The target, an acylphosphatase from Alphaproteobacteria: MTAHRTAHVLIHGRVQGVSFRAWTQHQAQLHGLKGWVRNRRDGTVEAVFSGPEDLVKVMLKACHEGPGGSRVEKVEILDQGDPDHDFSSRFEIRETA

The starting antibody Fv: VH: QVQLQESGPGLVKPSETLSLTCTVSGFSVSSSNLHWVRQAPGKGLEWLGVILQDGTTRYNTPFTSRLTISVDTSKNQFSLKLSSVTAADTAVYYCARHVGMALAHWGQGTLVTVSS VL: EIVLTQSPDFQSVTPKEKVTITCRASQSVSELLHWYQQKPDQSPKLLIKHATTLESGIPSRFSGSGSGTDFTLTINSLEAEDAATYYCQQLFNLPFTFGQGTKLEIK

The predicted pose of the binder on its target:
């Protein structure tokens, strides 16, 4: 089995109103990653990615580019660690916080 | 022992619907994201669409009104239907399995000719 | 739509030479760029995933490099069996796209 990791990030820049959450969910589903994404009221996008370490790394690098229409200035890593053992659900879009 | 195999009619009349089935073994159709890709004779590869594990479909822009991808879990198959075909739809059609980040497993391909 | 432009379209090559094929994306695809080999009358075969990672069972003479918009597939010492058409593919944004292909033939 490959090593699994969970990464918690804030994505800064022009990242809201540009389909960032939908793009993130689609990419995570394609890679088989678990977690969630949401808008923050401060203008950032917050995400958690959980799965094979190499796929989490690729997903984080993809977030630096983001979907067309976005301009990502920074992907800030808030926390990294072992996966949450409750991640059996699909990648979800959560309510704005 | 992962295998994908395309099947269906090799000849389809213009304006009719092209219908193909991909039968898979060594994995469940419900456990992978599954793609259709085609290649016109002497030409390059063209991505048609994908069906995700949750049943969500995404189609390449020229095909959004004509293409349907569906899954039959009881037969471990997924299918392509392309309506209103013309000679431009003559191609070898491939099914492919998405593993991690790339299309790792491909069927042999099946030639479909659109002709009167 | 992200256009992938390969270079060259065609190359006649001698065994044991080093061969380089490039793929340029019209906009960044990060590392979500993959390489496939297709021999005549065969289905495509995955060679390299996410720009640089060699797929299991692929000979070590194949390598990939690049990120963002500019990518390279290298065959260090060409063998006769490497005569094929090579495609790059991006899985970064819908619709997913392939390069137009690079055909290698043996001199």
């Amino acid at each position: 089995m490959t090593a699994h990791r969970t990464a918690h990030v804030l994505i800064h820049g022009r990242v809201q109103g540009v389909s960032f959450r939908a793009w993130t969910q689609h990419q995570a589903q394609l890679h088989g990653l678990k977690g969630w994404v949401r808008n923050r009221r401060d203008g950032t996008v917050e995400a958690v990615f959980s799965g094979p370490e190499d796929l989490v790394k690729v997903m984080l690098k993809a977030c630096h580019e983001g979907p067309g229409g976005s301009r990502v200035e920074k992907v800030e890593i808030l926390d990294q660690g072992d996966p949450d053992h409750d991640f059996s659900s699909r990648f979800e879009i959560r309510e704005t916080a | 022992q992962v295998q994908l195999q395309e099947s269906g009619p090799g000849l389809v009349k213009p304006s009719e619907t092209l219908s193909l089935t991909c039968t898979v073994s060594g994995f469940s159709v419900s456990s992978s994201n599954l793609h259709w890709v085609r290649q016109a004779p002497g030409k390059g590869l063209e991505w048609l669409g994908v069906i995700l594990q949750d049943g969500t479909t995404r189609y390449n822009t020229p095909f959004t009104s004509r293409l349907t991808i569906s899954v039959d879990t009881s037969k471990n198959q997924f299918s392509l239907k392309l309506s209103s075909v013309t000679a431009a739809d003559t191609a070898v059609y491939y099914c492919a399995r998405h593993v991690g980040m790339a299309l790792a497993h491909w069927g042999q391909g099946t030639l479909v000719t659109v002709s009167s | 739509e992200i256009v992938l432009t390969q270079s060259p379209d065609f190359q006649s090559v001698t065994p044991k030479e080093k061969v380089t094929i490039t793929c340029r994306a019209s906009q960044s695809v990060s590392e979500l760029l993959h390489w496939y080999q297709q021999k005549p009358d065969q289905s495509p075969k995955l060679l390299i995933k996410h720009a640089t990672t060699l797929e299991s069972g692929i000979p070590s003479r194949f390598s990939g490099s690049g990120s963002g918009t500019d990518f390279t597939l290298t065959i260090n010492s060409l063998e006769a069996e490497d005569a094929a058409t090579y495609y790059c593919q991006q899985l970064f944004n819908l619709p997913f796209t392939f390069g137009q292909g690079t055909k290698l033939e043996i001199k």

The site was largely helical. Target Leu30, His31, Leu55 and Val58 formed a mostly hydrophobic centre, with Trp23, His26, Gln27, Gln29 and the charged Lys61, Glu65 and Arg90 around it. Residues are numbered sequentially along each chain, not by an antibody scheme.

All structures and outcomes here were computed, so real binding may differ. Each design was built on and compared with the best so far, called the reference.

## Design 1: a CDR-H3 glycine

Heavy-chain p.Gly100Asp replaced a glycine that grazed target Leu30, His31 and Leu55. The predicted effect was strongly negative. No reliable pose emerged, but a charged side chain may have fitted badly on this hydrophobic patch.

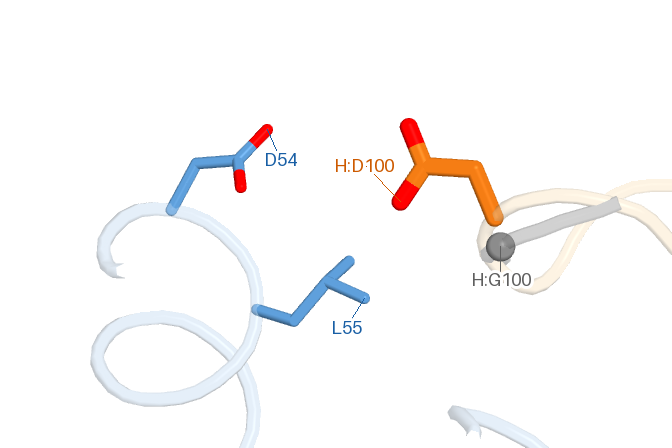
Heavy-chain p.Gly100Asp overlaid on the earlier pose near target Asp54 and Leu55, with the old side chain gray, the new orange and target residues blue. Each close-up shows one of several predicted models, with close polar atoms joined by dashes; the text counts only contacts that most of the models share.

## Design 2: two light-chain loops

Light-chain p.His50Phe + p.Leu91Asn changed a histidine resting on target Val58 and a leucine brushing target Gln27. The design ranked far worse. It could not be placed reliably, leaving the cause unresolved.

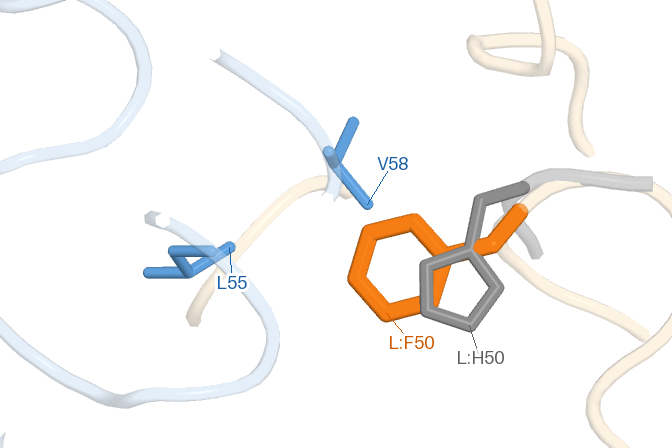
Light-chain p.His50Phe beside target Leu55 and Val58.

## Design 3: a CDR-H2 arginine

Heavy-chain p.Arg58Phe replaced an arginine that scarcely reached target His26. Predicted affinity was higher, and this became the reference. The phenylalanine packed against His26, and heavy-chain His98 gained a hydrogen bond to target His31. Ring-to-ring packing probably helped.

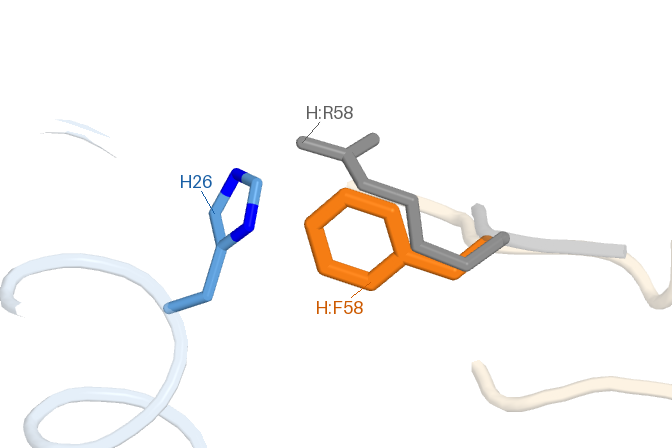
Heavy-chain p.Arg58Phe beside target His26.

## Design 4: a ring in CDR-L3

Light-chain p.Leu91Tyr enlarged a residue whose backbone now hydrogen-bonded to target Gln27. It was a poorer predicted binder. Tyrosine kept that bond and packed against target His31, but heavy-chain Asn33, His98 and Gly100 lost hydrogen bonds to target Gln29, Leu30 and His31, respectively. The ring may have crowded the centre.

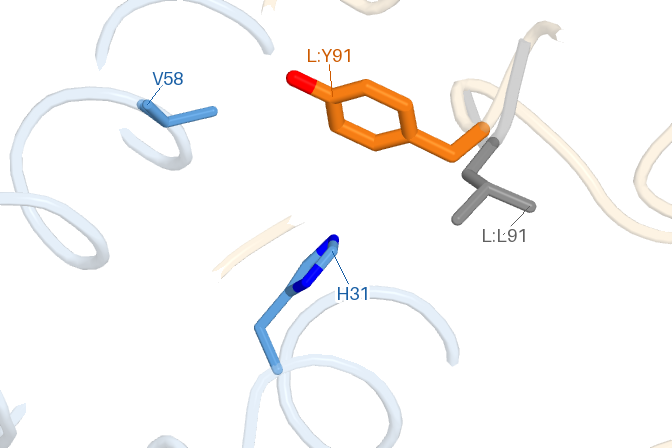
Light-chain p.Leu91Tyr with target His31 and Val58.

## Design 5: both CDR3 loops

Heavy-chain p.His98Leu + light-chain p.Leu91Ser + p.Phe96Leu came together. The histidine had hydrogen-bonded to target Leu30 and His31 and the leucine's backbone to Gln27, while the phenylalanine lay against Leu30.

Predicted affinity was essentially unchanged, so the reference stayed. Heavy-chain Leu98 still packed against target Leu30, but the other two made only glancing contact. A new hydrogen bond from light-chain Asn93 to target Trp23 perhaps compensated.

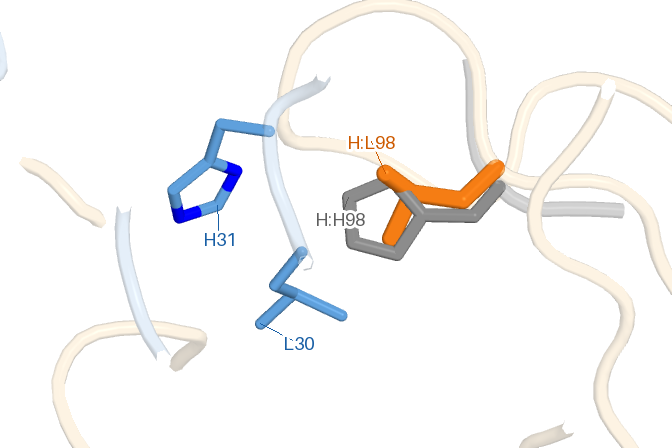
Heavy-chain p.His98Leu with target Leu30 and His31.

## Design 6: edge and centre

Heavy-chain p.Thr56Tyr + light-chain p.Leu91Met replaced a threonine skimming target Arg90 and the leucine backbone-bonded to target Gln27. The predicted effect was positive, and both were carried forward.

Methionine packed against target His31 and hydrogen-bonded to it through its backbone, while tyrosine found no stable partner. Light-chain Leu94 also reached target Leu30, though heavy-chain Gly100 lost its bond to target His31. Methionine's flexibility may have suited the centre, but neither substitution was tested alone.

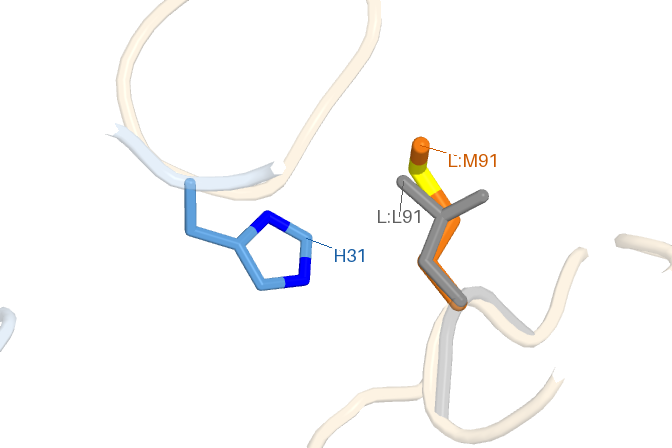
Light-chain p.Leu91Met beside target His31.

## Design 7: three smaller side chains

Heavy-chain p.His98Gly + light-chain p.Glu31Val + p.Phe96Leu altered the histidine bonded to target Leu30 and His31, a glutamate salt-bridged to target Lys61, and the ring on target Leu30. The result was a predicted loss.

Glycine held no lasting contact, valine touched Lys61 without a salt bridge, and leucine only grazed Leu30. The missing polar interactions probably outweighed new hydrogen bonds to target Trp23 and Gln27.

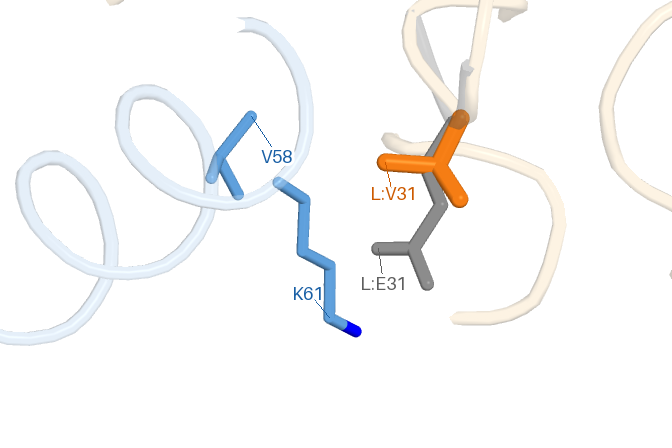
Light-chain p.Glu31Val near target Val58 and Lys61.

## Design 8: across three loops

Heavy-chain p.Phe58Arg + p.His98Leu + light-chain p.Glu31Val exchanged the ring on target His26, the histidine on target Leu30 and His31, and the partner of target Lys61. Predicted affinity was far lower, with no trustworthy pose. Undoing design 3 plausibly contributed.

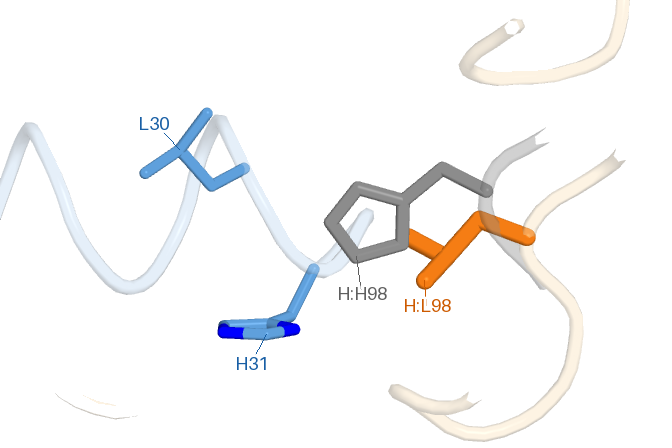
Heavy-chain p.His98Leu near target Leu30 and His31.

## Design 9: a pair of leucines

Heavy-chain p.His98Leu + light-chain p.Met91Leu changed two residues that each packed against and hydrogen-bonded to target His31. The pair ranked far worse. Light-chain Leu91 kept only the packing, and heavy-chain Leu98 hardly met the target. Since design 5 had tolerated Leu98, its cost apparently depended on its neighbours.

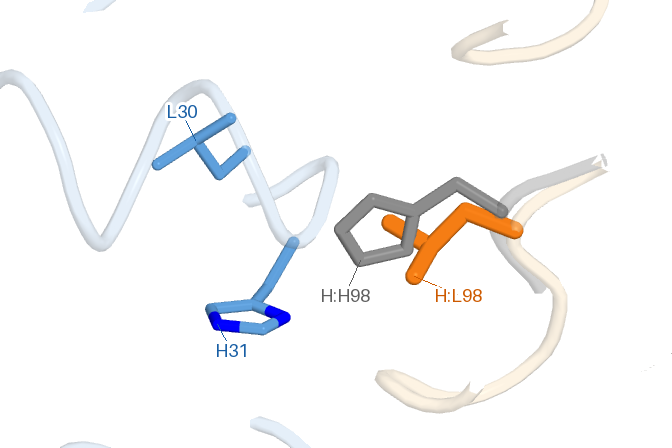
Heavy-chain p.His98Leu alongside target Leu30 and His31.

## Design 10: one smaller, one larger

Heavy-chain p.Leu52Val + light-chain p.Leu32Phe replaced leucines lying on target Leu30 and Val58, respectively. A large predicted loss followed.

Both contacts survived, and phenylalanine added target Ala62. However, heavy-chain Asn33 and His98 lost hydrogen bonds to target Gln29 and His31, suggesting that the resized side chains had shifted the fit.

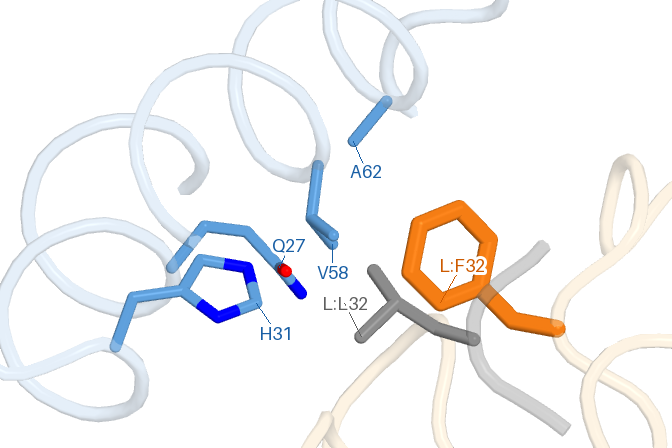
Light-chain p.Leu32Phe among target Gln27, His31, Val58 and Ala62.

## Design 11: two flanks

Heavy-chain p.Phe58Met + light-chain p.Ser30Asp swapped the ring on target His26 and a serine against target Ala62 and Glu65. This was a much poorer predicted binder. Without a dependable pose, lost ring packing and repulsion between aspartate and Glu65 remained only possibilities.

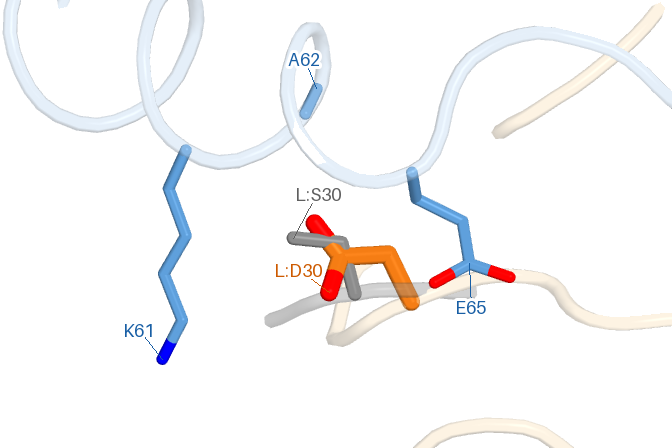
Light-chain p.Ser30Asp near target Lys61, Ala62 and Glu65.

## Design 12: a longer amide

Heavy-chain p.Asn33Gln lengthened a side chain hydrogen-bonded to the backbone of target Gln29 and Leu30. Predicted affinity was lower. Glutamine kept both bonds, but heavy-chain Leu52 and Met101 lost packing on target Leu30 and Leu55, and heavy-chain His98 lost its bond to target His31. The extra length may have displaced these neighbours.

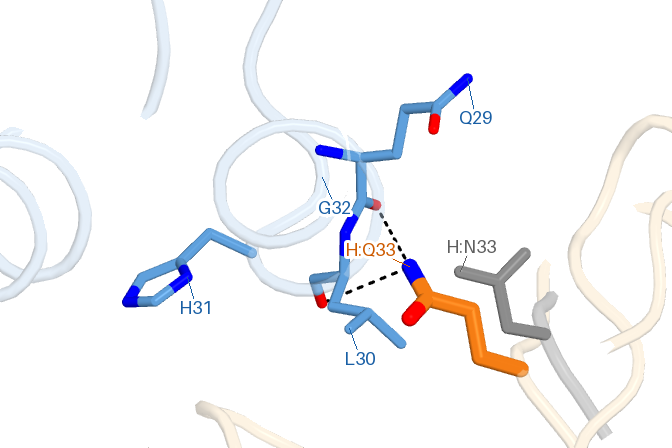
Heavy-chain p.Asn33Gln with target Gln29, Leu30, His31 and Gly32.

## Design 13: two hydrophobic swaps

Heavy-chain p.Phe58Val + p.Met101Phe changed the partner of target His26 and a methionine nestled among target His31, Leu55, Val58 and Met59. The design ranked far worse. The new phenylalanine retained methionine's partners, whereas valine lost hold of His26. That loss was a likely contributor, though the stiffer ring at 101 could also have mattered.

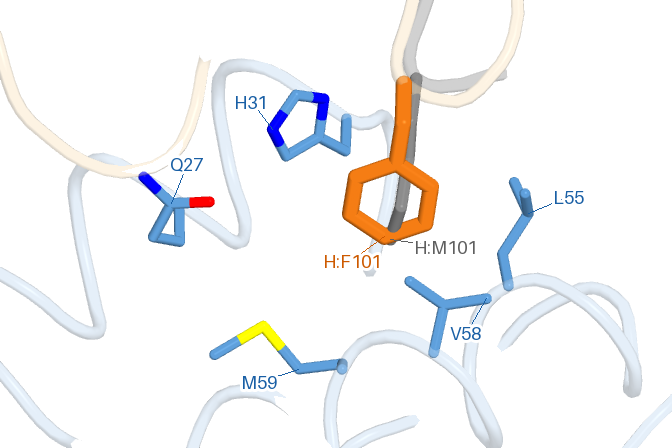
Heavy-chain p.Met101Phe among target Gln27, His31, Leu55, Val58 and Met59.

## Design 14: around the centre

Heavy-chain p.Asn33Gln + p.Met101Val + light-chain p.Phe96Leu revisited the amide bonded to target Gln29 and Leu30, that same methionine, and the ring on target Leu30. The trio gave a predicted gain and became the reference.

Glutamine bonded to the backbone of Leu30, valine covered target His31 and Val58, and leucine just brushed Leu30. Heavy-chain Leu52 moved to target Gln29, and the light-chain Met91 backbone bonded to target Gln27. Other contacts disappeared, so the gain had no clear structural explanation. Smaller neighbours perhaps made room for the glutamine, which alone had ranked worse.

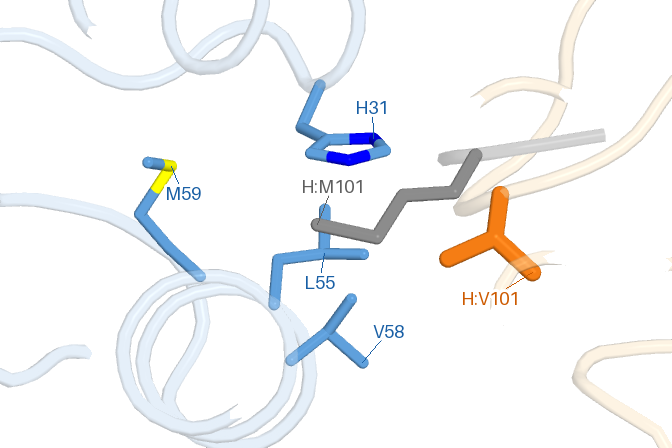
Heavy-chain p.Met101Val with target His31, Leu55, Val58 and Met59.

## Design 15: bulk at the rim

Heavy-chain p.Tyr56Trp + light-chain p.Ser30Val replaced a tyrosine now resting on target Arg90 and a serine skimming target Lys61, Ala62 and Glu65. The predicted effect was about neutral, and neither was kept. Tryptophan spread over target Gln25, Gln29 and Arg90, and valine met Glu65. Extra packing on these polar residues apparently added little.

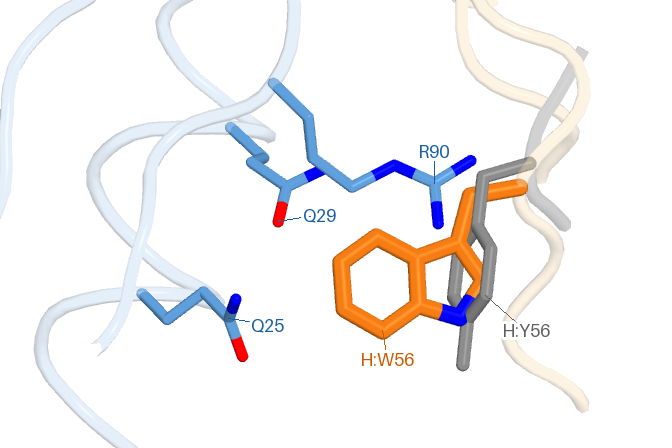
Heavy-chain p.Tyr56Trp beside target Gln25, Gln29 and Arg90.

## Design 16: charge at the rim

Heavy-chain p.Tyr56Arg + light-chain p.Ser28Thr + p.Glu31Leu changed the partners of target Arg90, Glu65 and Lys61, respectively. The design ranked about level, leaving the reference in place.

Arginine packed against Arg90 and hydrogen-bonded to target Gln29, threonine preserved serine's hydrogen bond to Glu65, and leucine lay against Lys61. The glutamate had no salt bridge in this reference, which may have made it easier to replace.

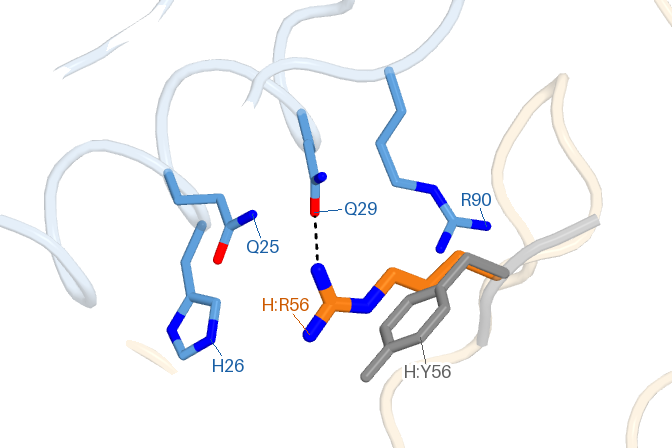
Heavy-chain p.Tyr56Arg near target Gln25, His26, Gln29 and Arg90.

## The resulting antibody

The best overall was design 14: VH: QVQLQESGPGLVKPSETLSLTCTVSGFSVSSSQLHWVRQAPGKGLEWLGVILQDGYTFYNTPFTSRLTISVDTSKNQFSLKLSSVTAADTAVYYCARHVGVALAHWGQGTLVTVSS VL: EIVLTQSPDFQSVTPKEKVTITCRASQSVSELLHWYQQKPDQSPKLLIKHATTLESGIPSRFSGSGSGTDFTLTINSLEAEDAATYYCQQMFNLPLTFGQGTKLEIK

It carried heavy-chain p.Asn33Gln + p.Thr56Tyr + p.Arg58Phe + p.Met101Val and light-chain p.Leu91Met + p.Phe96Leu. It was a far better predicted binder than the start, with a confidently modelled interface.

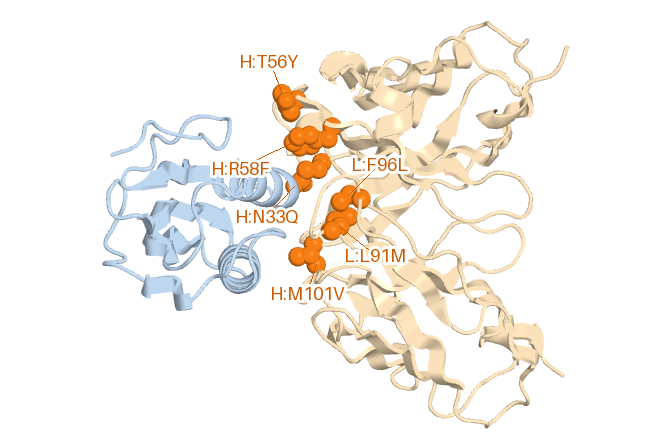
The final complex, with the target pale blue, the binder pale orange and side chains differing from the start as orange spheres.

The predictions favored phenylalanine at heavy-chain 58 against target His26, the only gain isolated to one substitution. Around target Leu30, His31 and Val58, they favored hydrogen bonds to the target backbone from heavy-chain 33 and His98, with moderately sized hydrophobic residues such as light-chain Met91 nearby. Heavy-chain Gln33 was favored only alongside the smaller heavy-chain Val101 and light-chain Leu96.

Light-chain Phe92 on target Trp23, light-chain Leu94 on target His26, and the salt bridge from heavy-chain Asp54 to target Arg90 also carried the modelled interface, though none was varied. Heavy-chain 56 accepted several large side chains, and light-chain 28 held target Glu65 with either serine or threonine.

The predictions argued against aspartate at heavy-chain 100, tyrosine at light-chain 91, and combinations that removed heavy-chain Phe58. More tentatively, they disfavored an acid facing target Glu65 and extra central bulk gained at the expense of hydrogen bonds.